# Reading a Binder Interface on an Acyl-CoA Thioester Hydrolase

## The starting design and how it sits

The target is an acyl-CoA thioester hydrolase from Celerinatantimonas, a member of a family of enzymes that split the thioester bond of acyl-CoA molecules. The sequence used here may be one domain of the protein.

Target sequence: MAQLTLRVYYEDTDAGGIVYHANHLKYMERGRTEMLRDLGYEQDVLMAEGLAFVASEVNIKYHHPARFNELLTVTTEIEKLRRVGILFHQSIHNQALKLIASADVMIASIDPNLMKPKVIPAKMKEVFQRAL

The binder is a small helical protein of 94 residues.

Starting binder sequence: SDFDKIYNEAEKIVEEARGDIEEFKKRLRKLLYKVVRVELRERGEKLSEKKIKKIAEKSLKILAKAYAGGISFNKLVVKMYFLVLDYIDESLAD

A model of the two together, with the target as the first chain:
Amino acid sequence: MAQLTLRVYYEDTDAGGIVYHANHLKYMERGRTEMLRDLGYEQDVLMAEGLAFVASEVNIKYHHPARFNELLTVTTEIEKLRRVGILFHQSIHNQALKLIASADVMIASIDPNLMKPKVIPAKMKEVFQRAL
Amino acid sequence: SDFDKIYNEAEKIVEEARGDIEEFKKRLRKLLYKVVRVELRERGEKLSEKKIKKIAEKSLKILAKAYAGGISFNKLVVKMYFLVLDYIDESLAD
Repeated sequence: MAQLTLRVYYEDTDAGGIVYHANHLKYMERGRTEMLRDLGYEQDVLMAEGLAFVASEVNIKYHHPARFNELLTVTTEIEKLRRVGILFHQSIHNQALKLIASADVMIASIDPNLMKPKVIPAKMKEVFQRAL
Repeated sequence: SDFDKIYNEAEKIVEEARGDIEEFKKRLRKLLYKVVRVELRERGEKLSEKKIKKIAEKSLKILAKAYAGGISFNKLVVKMYFLVLDYIDESLAD
């Protein structure tokens, strides 16, 4: 389980100060990026080495609006580890512990030069398995 | 590798089926048996032939629907591995 704290800025909101629905996906992407970083994986280095992670499916639910200047916590968990993919469960809460959004995010591991699925390297899979 | 062989076989099935859902199902069924057996072997697990068939048929039903709905080939392959492993896990938990 990994957590990323971020603040809602005006750039993230509509005219009413409510976070536009697409920006929850951006927050979740940051959460996954930082989780991989904490596990020792810089994605630009991985890409240079012929491995990338891309979203294949996203199932998101919006439970409560997030507002300008709220402090949000993105929680990221690896739910399932597969041959050529990772299923993440992610949630966003505000500082009052209200559930803002939740999602199951299916990430495919790919070769970015061939744009086809690539088996997750064994050493990396071991690191991810310990994070389950 | 087993993955590369399975990927290439799946690609041939999609190319040769040419959108024919029944031809796709017929050929993918055979591949799914292979995928289930390979994944069980890699985990050191065993299931009865009846359970292997059930996993393959449950996976096929969903994959055929996705194929009919126009899923891209690479997403189809990723989905195949998620479904097969989900159903293996289900069967081992029984």

Every structure and every binding outcome below is computed by a model; nothing has been measured.

In the modelled complex, helix 4 of the binder supplies most of the contacts, with helices 1 and 2 alongside. Two kinds of surface meet it on the target. One is hydrophobic: the binder's F82 lies against the target's G85, I86, L87 and M106 as well as R82, while the binder's F3, V77 and V78 cover parts of a patch that includes V84, A108, P117 and V119. The other is basic: the target's K80, R82 and R83 face the binder's acids, with D86 pairing with K80 and R82, D89 with R82, and E39 with R83. The binder's K79 reverses the pattern by pairing with the target's E57. Y81 rests on R83 and V84, L85 on R82, Y7 on K116 and P117, and N74 hydrogen-bonds to the backbone of M115.

Each variant below is compared with the parent sequence, meaning the best design so far. At first, that is the starting design.

## Helix 2, positions 26 and 28

Is K26R, on helix 2, a favourable change for binding the target?

Prediction: neutral, neither favourable nor harmful. K26 has no steady contact with the target, and neither does R26. The replacement also keeps the positive charge, so there is little reason to expect a shift. The parent sequence stays as it was.

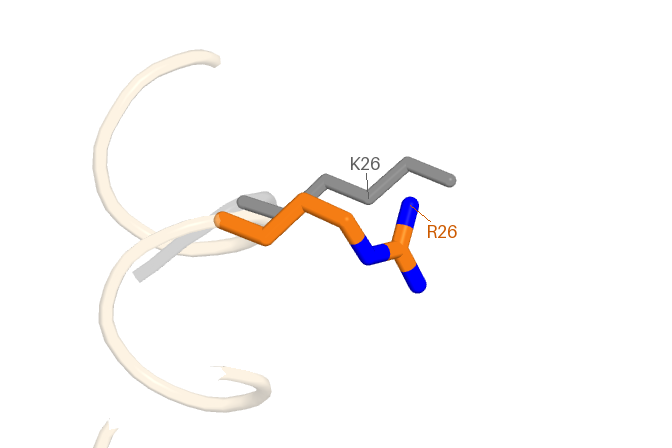
Close-up of K26R, with the old side chain gray and the new one orange; target residues would be blue, but none is close enough to be drawn. In every panel, a dashed line is a polar contact in that particular model; the discussion ignores those that don't recur across predictions.

Is L28F, on the same helix, likely to make the binder stickier toward the target?

Prediction: no, stickiness is likely unchanged. Phenylalanine is larger and aromatic, but position 28 does not steadily touch the target with either side chain. Extra hydrophobic surface probably counts for little where the target cannot meet it. The parent sequence is kept.

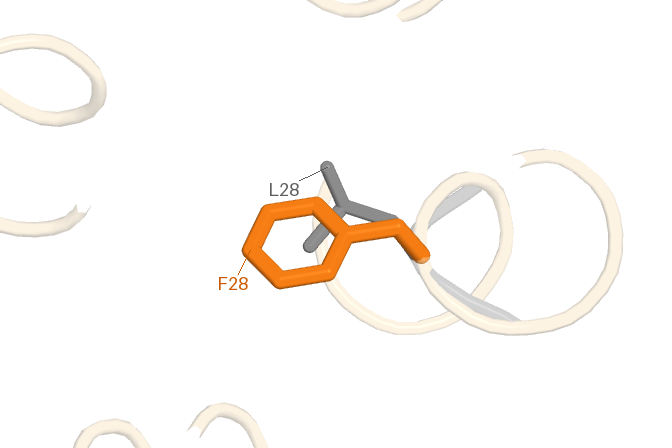
Close-up of L28F, with no target residue close enough to be drawn.

## Helix 4, from position 75 to position 89

V77I and D89R together, both on helix 4: good idea or bad idea for binding?

Prediction: bad idea; binding drops by a large margin. In the parent sequence V77 covers the target's P117 and D89 forms a salt bridge with R82. With both replacements the model no longer places the binder with confidence. R89 would set a positive charge where a negative one had faced R82, a likely source of trouble, though the pair does not show how much V77I contributes. The parent sequence carries on unchanged.

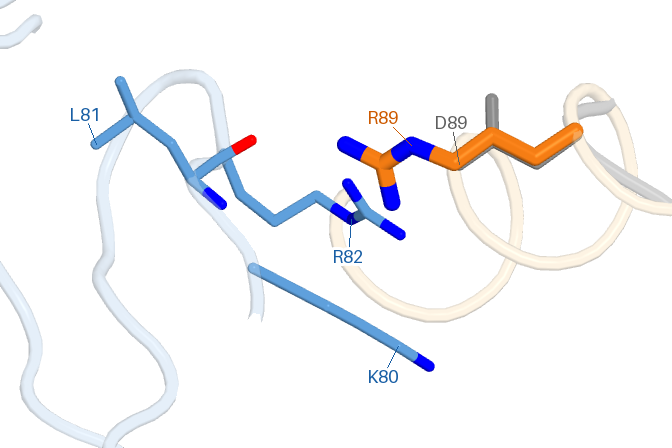
Close-up of D89R laid onto the earlier design's pose, with the target's K80, L81 and R82.

Weaker or stronger: the binder with K75A?

Prediction: neither. K75 only grazes the target's S56, and A75 does the same. Removing a long, charged side chain appears to cost nothing here, probably because it was doing little at the interface. The parent sequence remains in place.

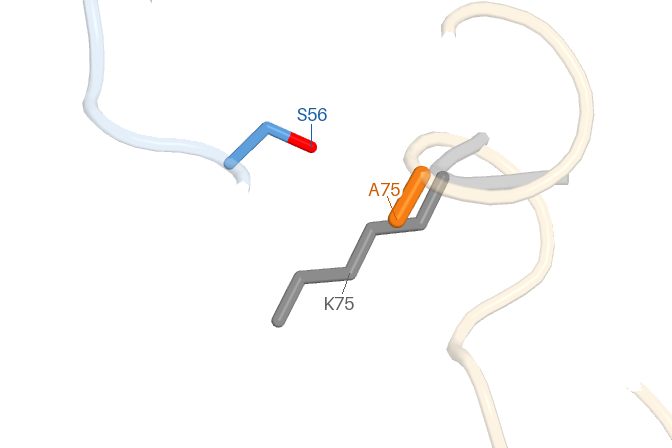
Close-up of K75A, with the target's S56.

## The two phenylalanines, F3 and F82

How would you categorise F3V with F82V: affinity-enhancing, affinity-reducing or affinity-neutral?

Prediction: affinity-reducing, and strongly so. F3, on helix 1, covers the target's V84, P117 and V119; F82, on helix 4, covers R82, G85, I86, L87 and M106. Valine is still hydrophobic but much smaller, so both sites probably lose contact area. The predicted pose becomes unreliable, and the two losses cannot be told apart. The variant is set aside.

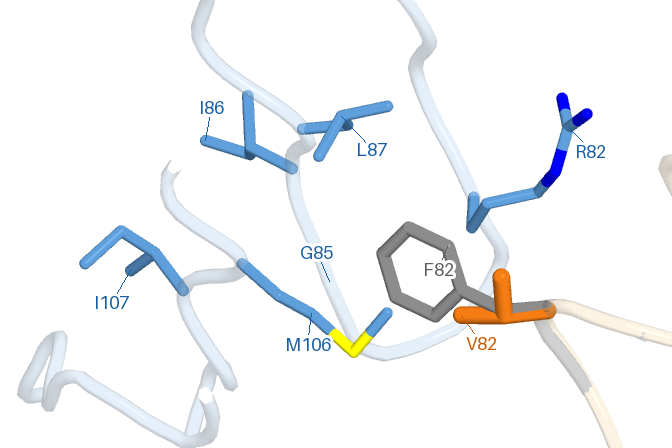
Close-up of F82V laid onto the earlier design's pose, with the target's R82, G85, I86, L87, M106 and I107.

## D86 and the basic strand

Briefly, what do D4N on helix 1 and D86Y on helix 4 do to binding?

Prediction: they impair it severely. D86 pairs with the target's K80 and R82, while D4 lies only at the fringe of K116. Both replacements remove a negative charge near basic residues, which plausibly hurts, and the modelled complex loses its dependable arrangement. D86 has more to lose, but this pair does not prove it responsible. The parent sequence stands.

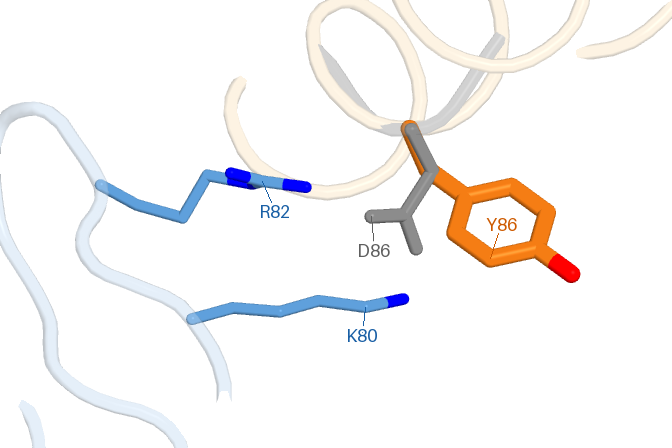
Close-up of D86Y laid onto the earlier design's pose, with the target's K80 and R82.

Now keep D86Y but pair it with K79M, also on helix 4. Is that a favourable change?

Prediction: no, it is highly unfavourable. K79 forms a salt bridge with the target's E57, and D86 bridges K80 and R82. Methionine and tyrosine carry no charge, so neither can replace those pairings. Again the model finds no trustworthy placement, and again two changes share the blame. The parent sequence is retained.

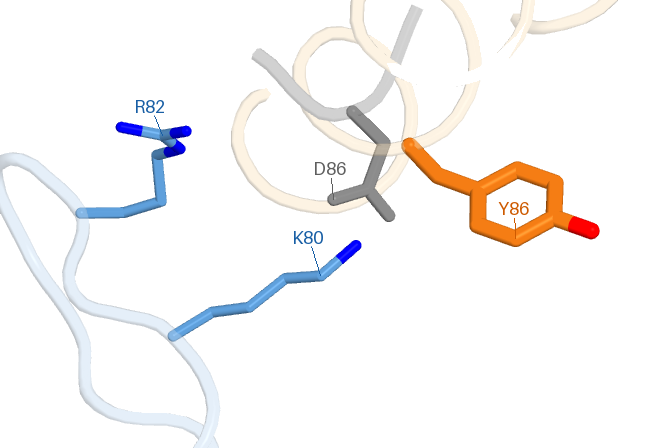
Close-up of D86Y, with the target's K80 and R82.

## Helices 2 and 4, at the centre and the edge

Are Y33E on helix 2 and K75L on helix 4 likely to make the binder stickier?

Prediction: no, stickiness is likely unchanged. Position 33 has no steady contact before or after, even though an aromatic ring gives way to an acid. L75, like K75, reaches only the margin of the target's S56. Both sites seem too remote for side-chain chemistry to matter much. The parent sequence is not altered.

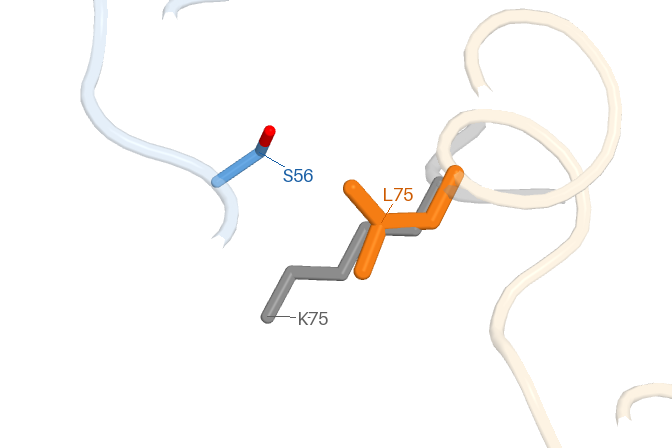
Close-up of K75L, with the target's S56.

Y81R with D89K, both on helix 4: good idea or bad?

Prediction: bad idea; binding falls sharply. Y81 rests on the target's R83 and V84, and D89 pairs with R82. The variant brings two positive charges to a neighbourhood that is already basic, so repulsion is a reasonable inference. The model cannot settle on a pose, and the separate effects stay unknown. The parent sequence goes forward as before.

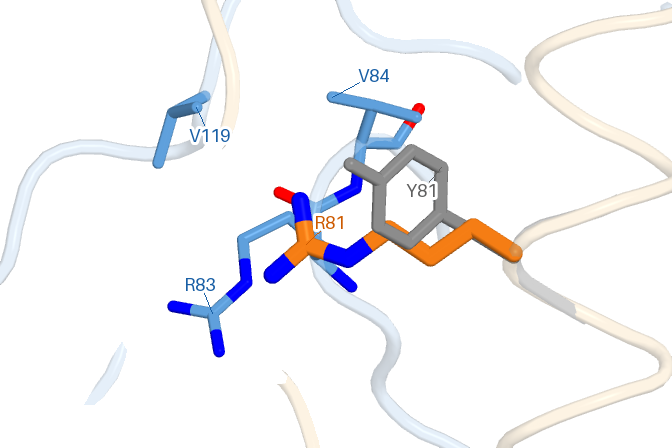
Close-up of Y81R laid onto the earlier design's pose, with the target's R83, V84 and V119.

Would E42W on helix 2 and D86Q on helix 4 leave the binder weaker or stronger?

Prediction: weaker, by a wide margin. E42 sits at the edge of the target's R83, while D86 holds K80 and R82. Glutamine is polar but uncharged, so it cannot keep D86's salt bridges. That may explain much of the loss, but W42 arrives at the same time and could contribute. No firm pose emerges, and the parent sequence is unchanged.

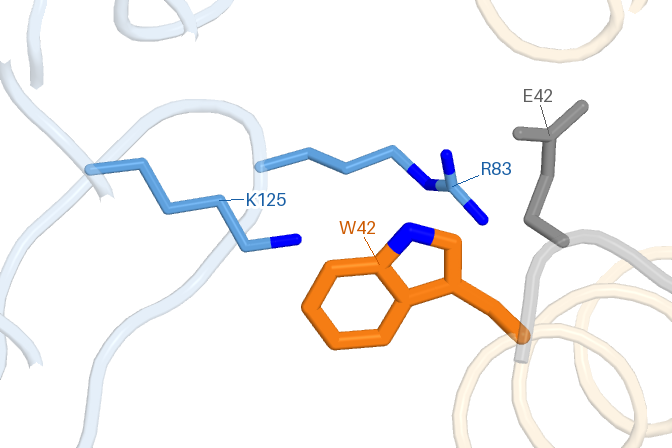
Close-up of E42W, with the target's R83 and K125.

## F82 by itself

With nothing else altered, is F82I affinity-enhancing, affinity-reducing or affinity-neutral?

Prediction: affinity-reducing, a clear loss. F82 spans the target's R82, G85, I86, L87 and M106. Isoleucine stays hydrophobic but lacks the aromatic ring, which suggests that greasiness alone does not meet this site's needs. The pose is no longer predicted with confidence, and here a single replacement is accountable. F82 stays in the parent sequence.

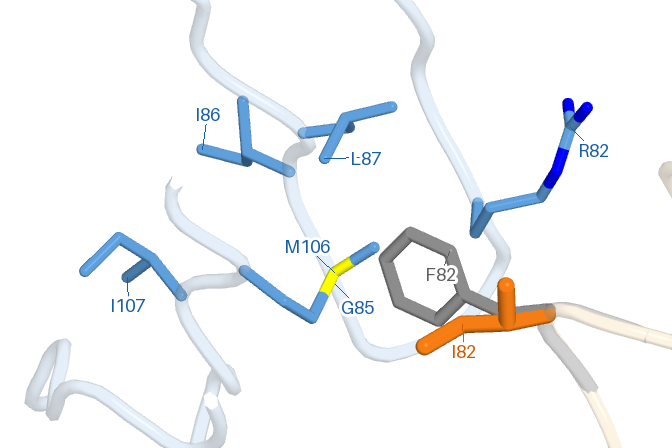
Close-up of F82I, with the target's R82, G85, I86, L87, M106 and I107.

## Alongside R82 and R83

Briefly, how do L85M and S91A, both on helix 4, affect binding?

Prediction: they improve it. L85 lies against the target's R82, and M85 does too; position 91 has no steady contact in either form. The listed contacts therefore do not explain the gain, nor do they show which replacement matters. Both are carried forward, so the parent sequence now has M85 and A91.

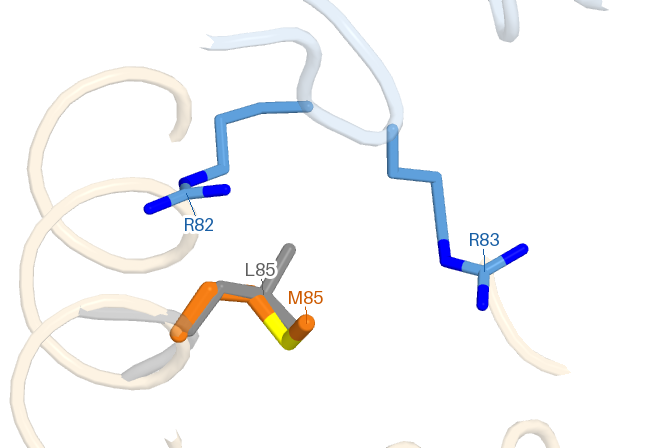
Close-up of L85M, with the target's R82 and R83.

On this new parent sequence, is E42I on helix 2 a favourable change?

Prediction: yes, favourable. E42 was only marginally near the target's R83, whereas I42 packs against it, and M85 now reaches R83 as well. Better hydrophobic cover over the carbon-rich part of that arginine may outweigh the loss of an acid. There are costs: the binder's R43 comes close to R82, which has the same charge, and K75 loses its contact with S56. I42 joins the parent sequence.

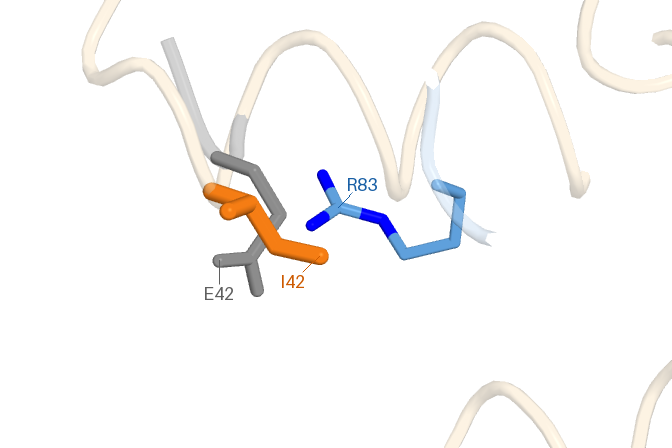
Close-up of E42I, with the target's R83.

Is the binder likely to become stickier with E39M on helix 2 and F82R on helix 4?

Prediction: no, much less sticky. E39 pairs with the target's R83, and methionine cannot. F82 covers a largely hydrophobic site beside R82, where arginine would bring a like charge. Either change could plausibly hurt; together they leave the model without a reliable complex. The parent sequence keeps E39 and F82.

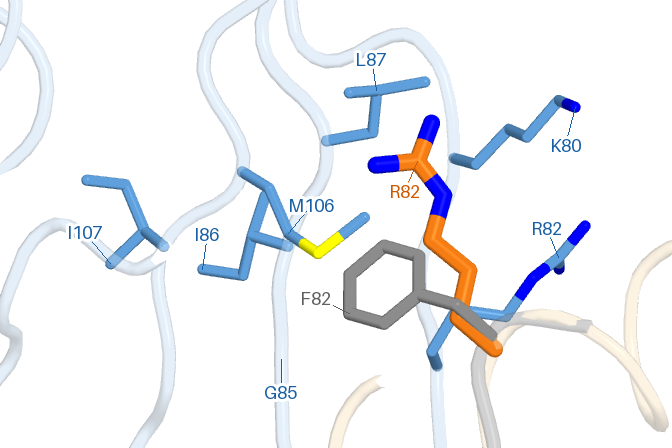
Close-up of F82R laid onto the earlier design's pose, with the target's K80, R82, G85, I86, L87, M106 and I107.

I62E on helix 3 with M85E on helix 4: good idea or bad idea?

Prediction: good idea; affinity rises. Position 62 has no steady contact before or after. E85 still lies against the target's R82, and its side chain hydrogen-bonds to the backbone of R83 in place of M85's packing there. An acid beside R82 makes sense on charge grounds. Elsewhere, the binder's D4 gains a salt bridge with K116. The gain belongs to the pair, since neither was tried alone, and both E62 and E85 enter the parent sequence.

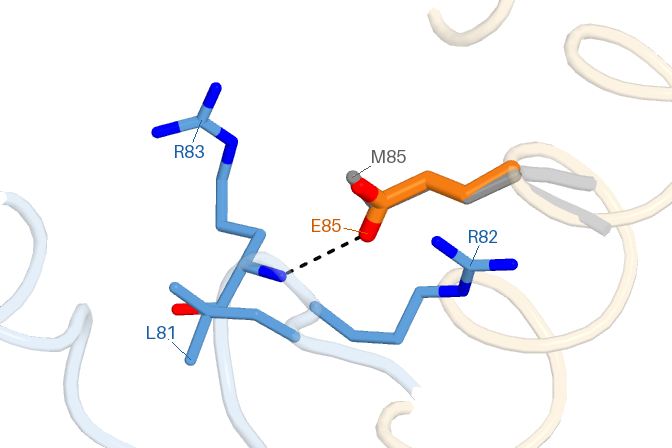
Close-up of M85E, with the target's L81, R82 and R83.

## Helix 1 and the far side of the interface

Weaker or stronger: the binder with F3K on helix 1 and E39F on helix 2?

Prediction: weaker, by a large amount. F3 covers the target's V84, P117 and V119, a hydrophobic group that offers a lysine's charge no partner. E39 pairs with R83, and phenylalanine gives up that charge. The arrangement is no longer predicted with confidence, and the two effects remain entangled. The parent sequence is preserved.

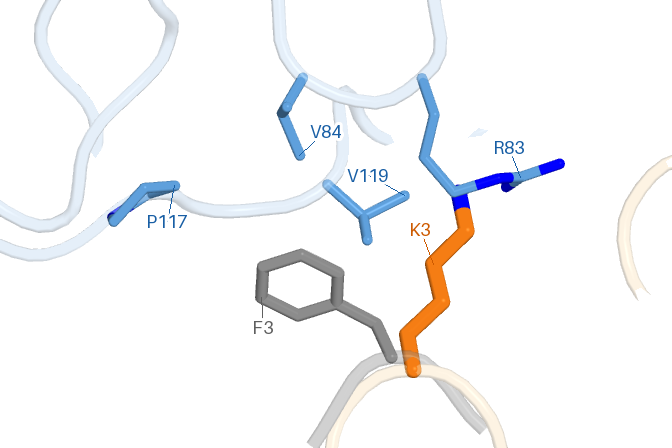
Close-up of F3K laid onto the earlier design's pose, with the target's R83, V84, P117 and V119.

How would you categorise F82I with D86A, both on helix 4?

Prediction: strongly affinity-reducing. I82 keeps only M106 from F82's broad set of contacts, and A86 merely skims R82 after losing the salt bridges to K80 and R82. D4's bridge to K116 disappears too, while V78 gains contact with V84. Less hydrophobic cover and less charge pairing together fit the large loss, though their shares are unclear. The variant is not carried forward.

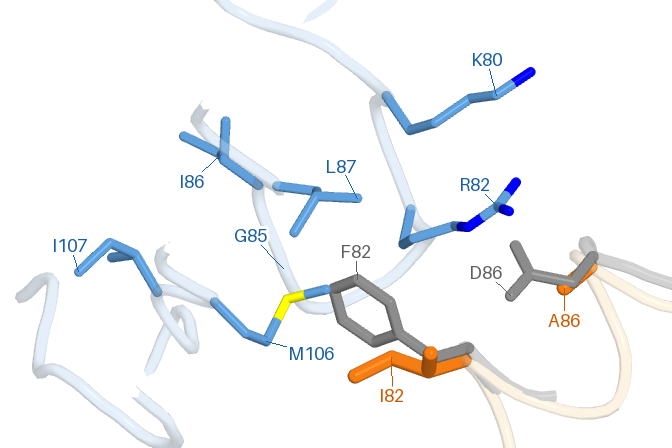
Close-up of F82I and D86A, with the target's K80, R82, G85, I86, L87, M106 and I107.

## The design that comes out ahead

The best design overall is the parent sequence with E85 and E62 in place. Relative to the start it carries E42I, I62E, L85E and S91A, and it is predicted to bind far better.

Final binder sequence: SDFDKIYNEAEKIVEEARGDIEEFKKRLRKLLYKVVRVELRIRGEKLSEKKIKKIAEKSLKELAKAYAGGISFNKLVVKMYFLVEDYIDEALAD

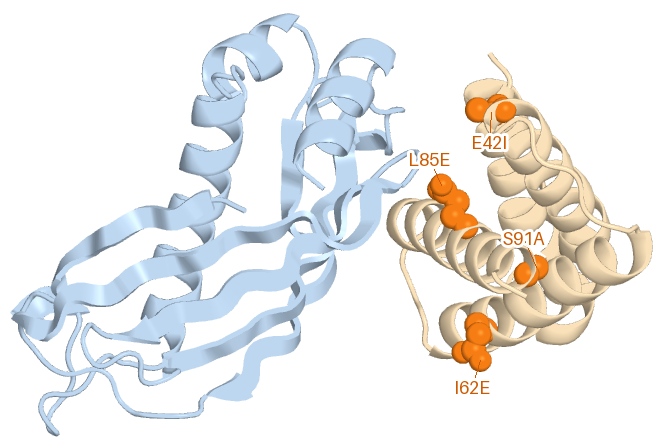
The whole final complex, with the target pale blue, the binder pale orange, and the side chains that differ from the start shown as orange spheres.

## What this target wants from a binder

The predictions favor a large aromatic side chain at position 82, against the target's G85, I86, L87 and M106. Isoleucine alone weakens the design there, and valine and arginine appear only in pairs that fail badly. Position 3 probably also wants a broad hydrophobic side chain over V84, P117 and V119, though valine and lysine were tried there only alongside other changes.

Around K80, R82 and R83, the predictions favor acids: D86, D89 and E39, with E85 a promising addition. Every variant that replaces D86, D89 or E39 is predicted to do much worse, but always with a second change, so no single one is proven essential. Avoid adding positive charge beside these basic residues. K79 is the counterpart, matching the target's acidic E57.

Charge is not the whole story. At position 42, isoleucine over R83 is predicted to do better than glutamate, so a hydrophobic side chain can suit an arginine too. Positions 26, 28, 33 and 75 tolerate the changes tried and offer little leverage. Y7, N74 and V78 also touch the target but were never varied, so keeping them is the cautious choice, not a tested rule.